# Adapting an antibody Fv to S-adenosylmethionine decarboxylase proenzyme

The starting design is an antibody Fv that sits against a helix, an adjoining strand and nearby loops of bacterial S-adenosylmethionine decarboxylase proenzyme. All structures and binding outcomes here are computed, not measured.

Target sequence: MRAFREWLSEDESGFPPSDGEEPSLGSHLLIELYGCEPRLLEQESSVGEAMREAAVKSEATVVATSFHEFQPYGVSGAVIIQESHYTIHTWPEHGYAAVDLFYCGGTVRVHRAVEVLQERFQPVRVKFLVVRRGLQSEVHR

Starting design: VH: QVQLVQSGAEVKKPGASVKVSCKASGYTFTFYYLHWVRQAPGQGLEWMGYISPSSGFTKYNEKFKGKATMTSDTSASTAYMELSSLRSDDTAVYYCARGTIYSPFLLIYWGQGTTVTVSS VL: DIVMTQSPSTLSASVGDRVTITCKASQSIYNYLAWYQQKPGKAPKLLISDASTLESGVPSRFSGSGSGTEFTLTISSLQPDDFATYFCQQIFSSRTTFGQGTKLEIK

Backbone model:
């Protein structure tokens, strides 16, 4: 698969790349975690801790968190950060988690958040899409 | 450049143990799973398991649970695989291999292999 | 576990021939299949990912196709360097498995 930002695996110094891209208010990573260990996706406490750690390790400032555990299992929740928010929804029965990392500002090191997600959920495969939000050419229309 | 350099060939007697090393260079060791793959003489490739060096998390092929133990030393950028209670059918070449961030099980880089021979 | 079955086990061919190797999965693995080449005494080398994506530096005479349960590796015009053993691998699940291999020999 040709991913939008595959070079992250080979260069830990920068993410996302910015050369030649239109300025924007923020970046939104839509992340697919496939083939995760189901037990790591089941409990609110462990999923919530993983998401808070992802925020902290990416150097975001955590403001609040909210997580809910579904029956028979599965977790949905968010970490509110001063730079925007990180959210997750898990499907343990499919070994799958949908994560979004929305952030602004130049201080967030989002690749560190991705590393935490991989450590905590042990996916077989990771895919993501970077969406630039609040393009300057559109914001003052 | 990414390199995985394994320890040298070993000759062991049945009942002994052996610890094979895999030293990584050219990348950040903790960002990638490290896999072990076995190939018996004249046979195909068998996936044995992997270790996530950052957390120490391991997953084993059921066939090798109790036989193989995978560890790592992040300060040395080195993974280890120990085989216990060796038998003659443990004679094989053992490879370490690394995936990618996006496809951790897609084995793009391989060590040169370590031949382990078990004979009386 | 997902069983990967390759055919044929051994294939004899001449330089210039078109060669096809098949790999069958015991259940759908979508397109999550890789192909490797291995020469005697050497580690395997990744050729193809995602069933059809050619890895950097791999000659264009190699191609892959298929999805679901049946996959093929094709060499359009066999070269002397291509005589080797070829393995498929499913990377659909965390319990990844290899096919048993296909040995490609000079005729």
């Amino acid at each position: 698969m040709r991913a939008f930002r595959e070079w992250l695996s080979e260069d830990e110094s920068g993410f996302p790349p910015s050369d030649g891209e239109e300025p924007s208010l923020g970046s939104h990573l839509l992340i697919e975690l496939y083939g995760c260990e189901p037990r790591l996706l089941e409990q609110e406490s462990s999923v919530g801790e993983a998401m808070r750690e992802a925020a902290v390790k990416s150097e975001a400032t955590v403001v609040a968190t909210s997580f809910h555990e579904f029956q028979p299992y599965g977790v949905s929740g968010a970490v509110i950060i001063q730079e925007s928010h990180y959210t997750i929804h898990t499907w343990p029965e499919h070994g799958y988690a949908a994560v979004d990392l929305f952030y602004c500002g130049g201080t967030v090191r989002v690749h560190r958040a991705v590393e935490v997600l991989q450590e905590r959920f042990q996916p077989v495969r990771v895919k993501f899409l970077v969406v630039r939000r609040g393009l300057q050419s559109e914001v003052h229309r | 450049q990414v390199q995985l350099v394994q320890s040298g060939a070993e000759v062991k007697k049945p009942g002994a143990s052996v610890k094979v090393s895999c030293k990584a260079s050219g990348y950040t060791f903790t960002f990638y799973y490290l896999h072990w793959v076995r190939q018996a003489p004249g046979q195909g490739l068998e996936w044995m398991g992997y270790i996530s060096p950052s957390s120490g998390f391991t997953k084993y092929n059921e066939k090798f649970k109790g036989k193989a133990t995978m560890t790592s030393d992040t300060s040395a950028s080195t993974a280890y695989m120990e085989l216990s209670s060796l038998r003659s059918d443990d004679t094989a070449v053992y490879y370490c291999a690394r995936g990618t961030i996006y496809s951790p099980f897609l084995l793009i880089y391989w060590g040169q292999g370590t031949t382990v021979t078990v004979s009386s | 576990d997902i069983v990967m079955t390759q055919s044929p086990s051994t294939l004899s061919a001449s330089v210039g021939d078109r060669v096809t190797i098949t790999c069958k999965a015991s259940q759908s693995i979508y397109n999550y299949l890789a192909w490797y080449q291995q020469k005697p005494g050497k580690a395997p080398k990744l050729l193809i990912s995602d069933a059809s994506t050619l890895e950097s530096g791999v000659p264009s005479r190699f191609s892959g196709s298929g999805s679901g349960t049946e996959f093929t590796l094709t060499i359009s015009s066999l070269q002397p360097d291509d005589f080797a053993t070829y393995f498929c691998q499913q990377i659909f699940s965390s319990r990844t498995t290899f096919g048993q291999g296909t040995k490609l020999e000079i005729k």

Residues are numbered sequentially along each chain; those of the antibody are labelled heavy or light. Heavy CDR-H1 and CDR-H2 meet the acidic helix at target E115 and E119 and the following loop at Q122. Heavy CDR-H3 lies along the strand from target V124 to V126, while the light chain reaches target R125 and K127. The starting design is the first reference, and a candidate's mutations are carried forward only if it is predicted to bind better.

## The heavy loops along the helix and strand

The first candidate combines heavy Y50Q and F57E. The tyrosine hydrogen bonds to target Q122, and the phenylalanine rests against target E37 and Q122. The pair is predicted to bind worse, with no reliable pose. Losing both rings and placing an acid near target E37 may each contribute.

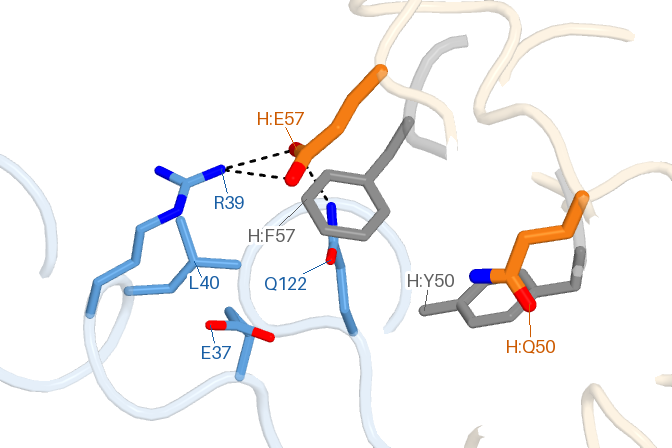
Heavy Y50Q and F57E near target E37 and Q122, with old side chains gray, new ones orange and target residues blue. These views use one predicted model apiece and draw its polar contacts as dashes; only those that persist from model to model count as bonds in the text.

Heavy F31H and I101L alter a ring lying on target E115 and a residue whose backbone bonds to target Q118. This candidate is also predicted to bind worse. Its placement is uncertain, so contacts cannot explain the loss.

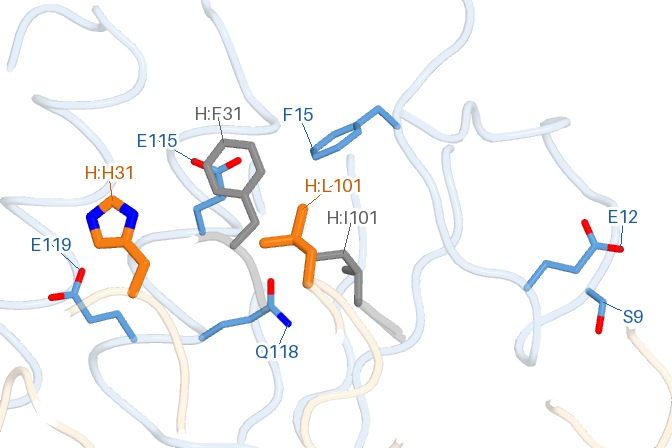
Heavy F31H and I101L beside target E115 and Q118.

Heavy F57R alone replaces the ring against target E37 and Q122. Predicted binding is worse, and no dependable pose emerges. A positive charge near target E37 apparently cannot substitute for the ring's packing.

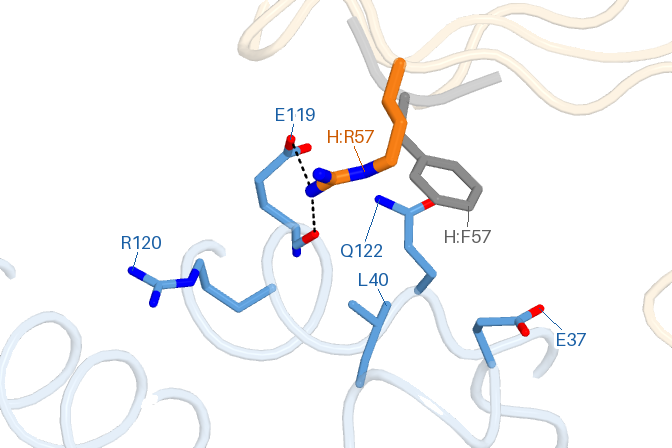
Heavy F57R among target E37, E119 and Q122.

Next, heavy Y102L accompanies light Y32W. Heavy Y102 touches target R5, V126 and F128 and pairs with the V126 backbone; light Y32 lies against target R125 and hydrogen bonds to K127. The candidate is predicted to bind worse. Its geometry is unresolved, and neither mutation can be singled out.

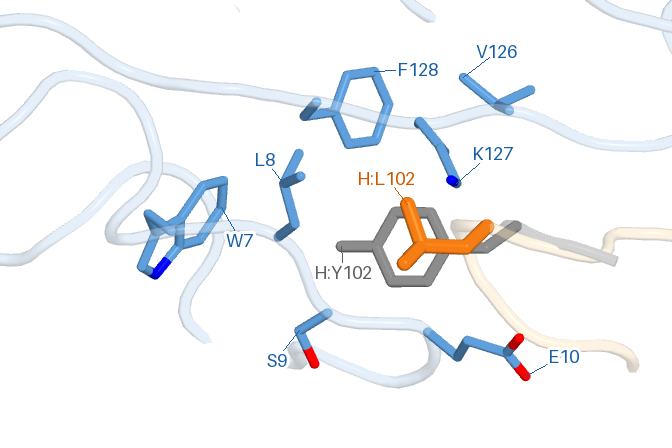
Heavy Y102L near target L8, V126 and F128.

## CDR-H2 and the strand edge

Heavy S54P changes a serine that only grazes target E119. It is predicted to bind better and becomes the reference. Proline packs against target E119, probably adding contact surface, and its restricted backbone may steady the loop.

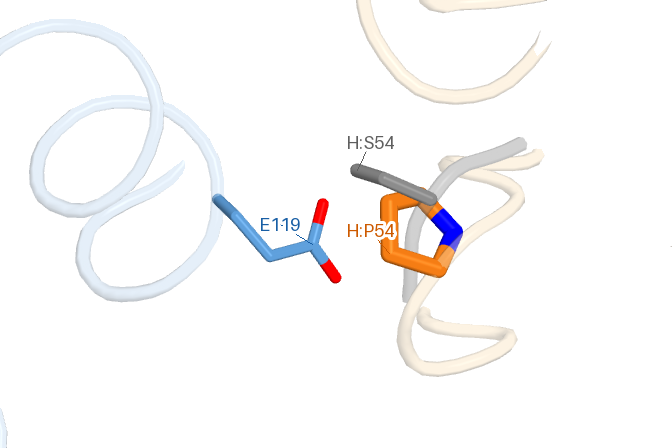
Heavy S54P beside target E119.

Heavy P54R and S103R then replace that proline on target E119 and a serine brushing target V124. The result is predicted to bind far worse, without a credible pose. One arginine may be hard to accommodate, but this pair does not reveal which.

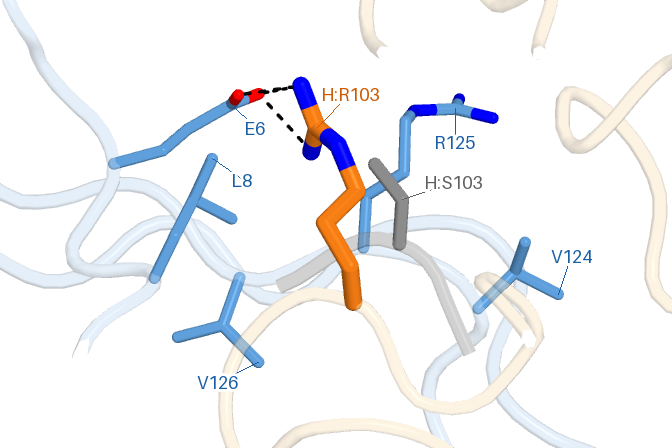
Heavy S103R near target V124, R125 and V126.

In heavy S55R with F57H, the original serine contacts target E119 through packing and hydrogen bonds, while the phenylalanine covers target E37 and Q122. Predicted binding is about the same, so the reference stays. Heavy R55 forms salt bridges with target E53 and E119, and heavy H57 rests on target L40 and Q122. However, the arginine approaches positively charged target R120, and heavy S52 loses its bond to target E119, so gains and costs may cancel.

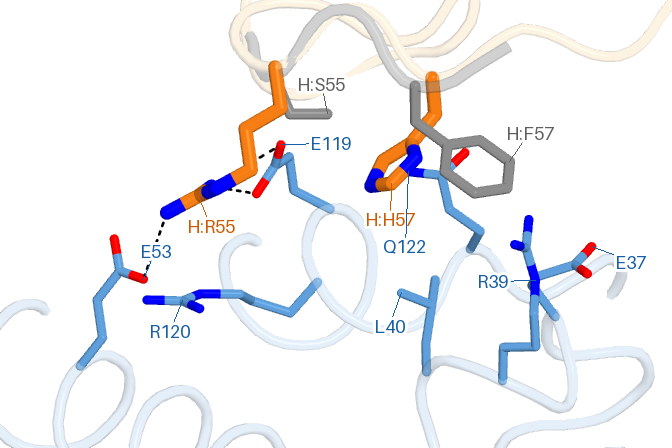
Heavy S55R and F57H among target L40, E53, E119, R120 and Q122.

Heavy F57L and light S93D change the same ring and a serine at the fringe of target V124. They are predicted to bind far worse, and the complex cannot be placed reliably. Leucine lacks a flat face, and aspartate may be poorly suited beside a nonpolar valine.

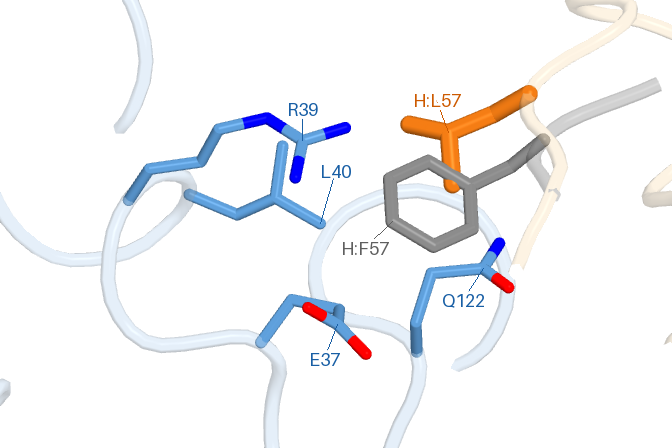
Heavy F57L near target E37, L40 and Q122.

Heavy S103R returns with light F92S. The original serine skims target V124, and the phenylalanine's backbone bonds to target R125. Predicted binding is far worse, again with no settled pose. Its presence in both large losses suggests that heavy R103 crowds the strand, although it is never tested alone.

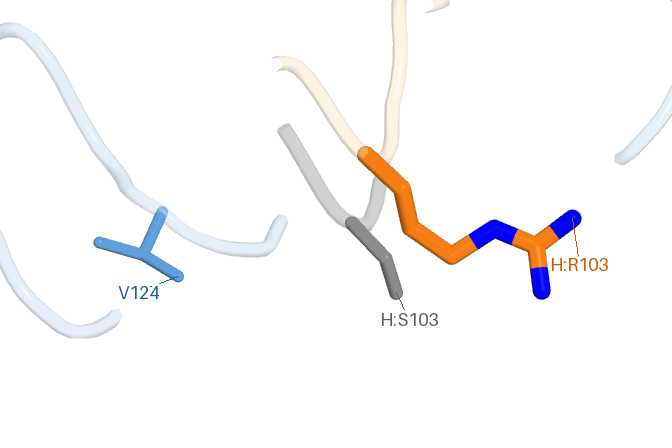
Heavy S103R beside target V124.

## CDR-H3 and the loop between helix and strand

Heavy Y33W, Y50Q and Y102V replace three tyrosines. The first contacts target Q118, Q122 and the P123 backbone, the second bonds to target Q122, and the third lies against target L8, V126 and F128. The candidate is predicted to bind far worse. No trustworthy pose results, but disturbed hydrogen bonding around target Q122 is a plausible cause.

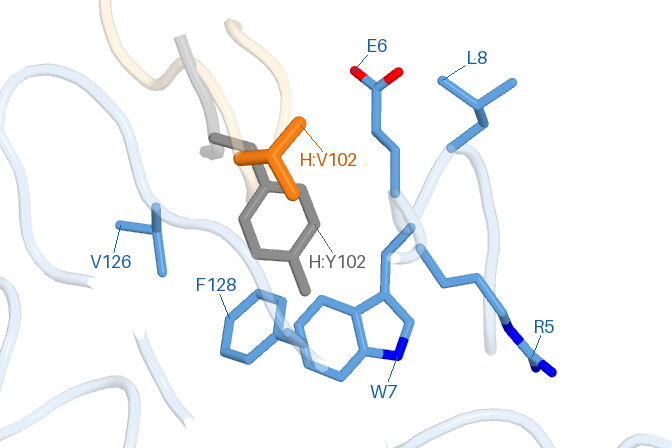
Heavy Y102V near target L8, V126 and F128.

Heavy I101F and Y102T alter neighbours whose backbones bond to target Q118 and V126, respectively. Together they are predicted to bind better, and both enter the reference. Heavy F101 packs against target V114, Q118 and F128. Heavy T102 keeps the backbone pairing and touches target E10, V126 and F128, although light Y32 loses its bond to target K127. The pair seems to put aromatic bulk against a partly nonpolar patch while preserving the strand contact.

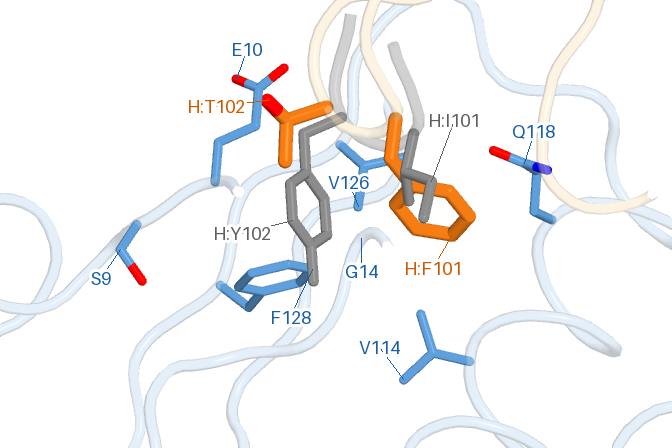
Heavy I101F and Y102T among target V114, Q118, V126 and F128.

Heavy Y50Q and F101N remove the tyrosine bonded to target Q122 and the new ring on that patch. The design is predicted to bind far worse and has no dependable pose. A small polar asparagine probably covers the patch poorly, though heavy Y50Q also recurs in losing candidates.

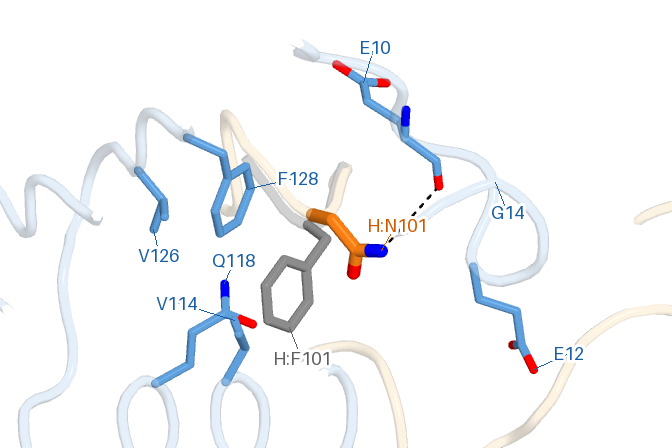
Heavy F101N near target V114, Q118 and F128.

Heavy P104V and light S94I replace a proline resting on target V124 and a serine just reaching target E37 and V124. Binding is predicted to be far worse, with the placement unresolved. Side chains that branch close to the backbone may fit badly here.

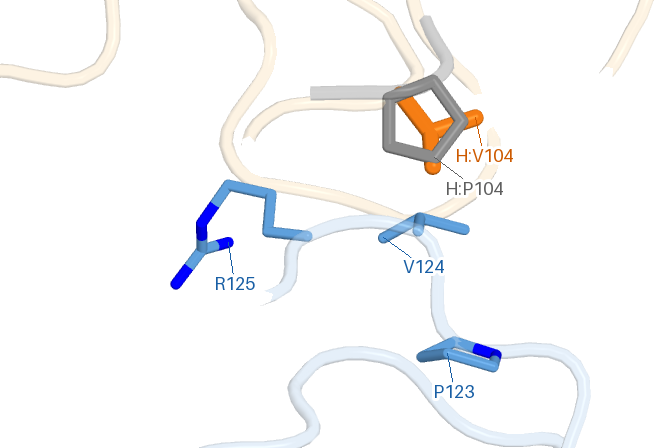
Heavy P104V beside target P123, V124 and R125.

Heavy Y33N and F57R exchange two rings that flank target Q122, the tyrosine also bonding to the target P123 backbone. This combination is predicted to bind worse. Heavy N33 hydrogen bonds to target Q122 and heavy R57 forms a salt bridge with target E119, but backbone bonds from heavy F31 to target Q118 and heavy S55 to target E119 disappear. The new polar contacts seem insufficient compensation.

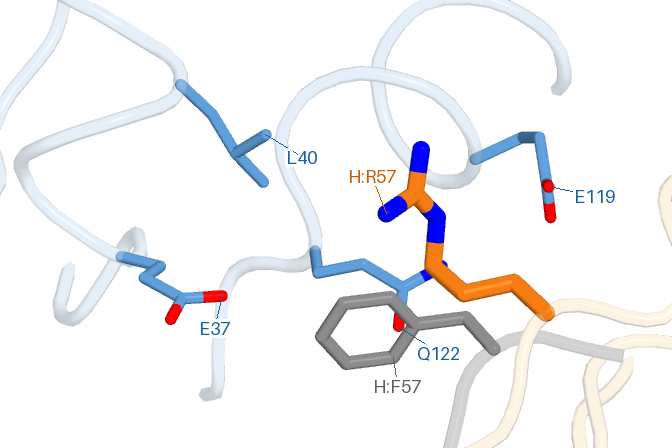
Heavy F57R near target E37, E119 and Q122.

## The acidic flanks and the start of the strand

Heavy F31T comes with light N31D and S94R. The phenylalanine touches target E115 and bonds through its backbone to target Q118, the asparagine has no consistent contact, and the serine grazes target E37 and V124. The candidate is predicted to bind better and becomes the reference. Light R94 forms a salt bridge with target E37, which heavy K59 gives up, and bonds to the target G35 and Q122 backbones. Heavy T31 still touches target E115, light D31 remains without steady contact, and light Y32 regains its bond to target K127. The arginine's network is a plausible explanation, but its contribution is not isolated.

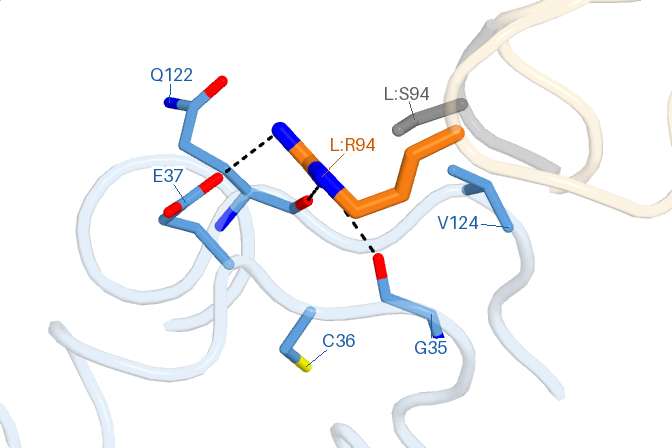
Light S94R among target G35, E37, Q122 and V124.

Heavy P54R and P104L replace the prolines lying on target E119 and V124. The pair is predicted to bind better, and both mutations are kept. Heavy R54 retains packing on target E119 and adds a salt bridge to E115. Heavy L104 pairs with the target V124 backbone and packs against target P123 and Q118, where heavy Y33 and F101 lose their Q118 packing. Unlike proline, leucine has a backbone NH to donate, which may extend the strand pairing. The result also points further to heavy S103R as the earlier liability.

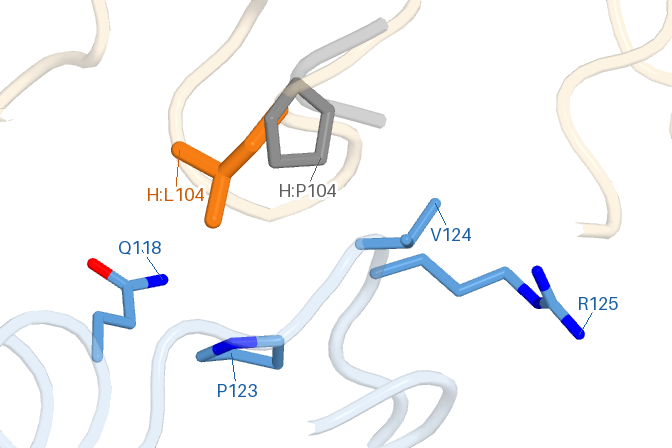
Heavy P104L beside target Q118, P123 and V124.

## The whole interface

This last reference is the best design and is predicted to bind far better than the start, with a confidently modelled interface. It carries heavy F31T, S54R, I101F, Y102T and P104L, and light N31D and S94R.

Final design: VH: QVQLVQSGAEVKKPGASVKVSCKASGYTFTTYYLHWVRQAPGQGLEWMGYISPRSGFTKYNEKFKGKATMTSDTSASTAYMELSSLRSDDTAVYYCARGTFTSLFLLIYWGQGTTVTVSS VL: DIVMTQSPSTLSASVGDRVTITCKASQSIYDYLAWYQQKPGKAPKLLISDASTLESGVPSRFSGSGSGTEFTLTISSLQPDDFATYFCQQIFSRRTTFGQGTKLEIK

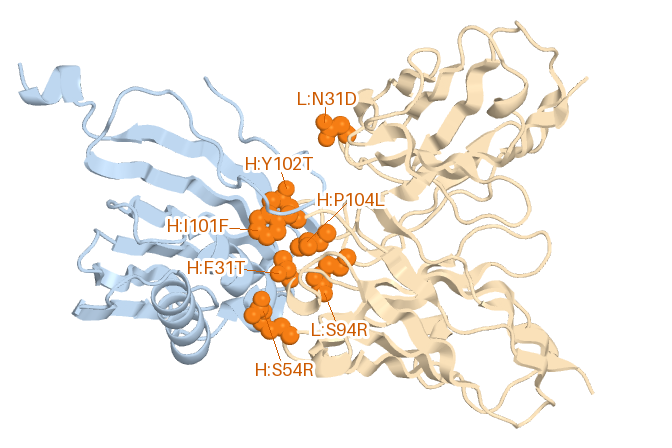
The final complex, with the target pale blue, the binder pale orange and changed side chains as orange spheres.

The predictions favor a CDR-H3 that pairs with the target strand through the backbones of heavy 102 and 104, where threonine and leucine serve, and presents an aromatic side chain at heavy 101 toward target V114. Around target Q122, they favor keeping the hydrogen-bonding tyrosines heavy Y33 and Y50 and a ring at heavy 57. Arginines at heavy 54 and light 94 complement target E115 and E37.

Positive charge is not favored everywhere: arginine at heavy 57, and probably at heavy 103, is best avoided. More tentatively, since they occur only in combinations, the predictions disfavor glutamine at heavy 50, a small polar residue at heavy 101, and valine at heavy 104 together with isoleucine at light 94.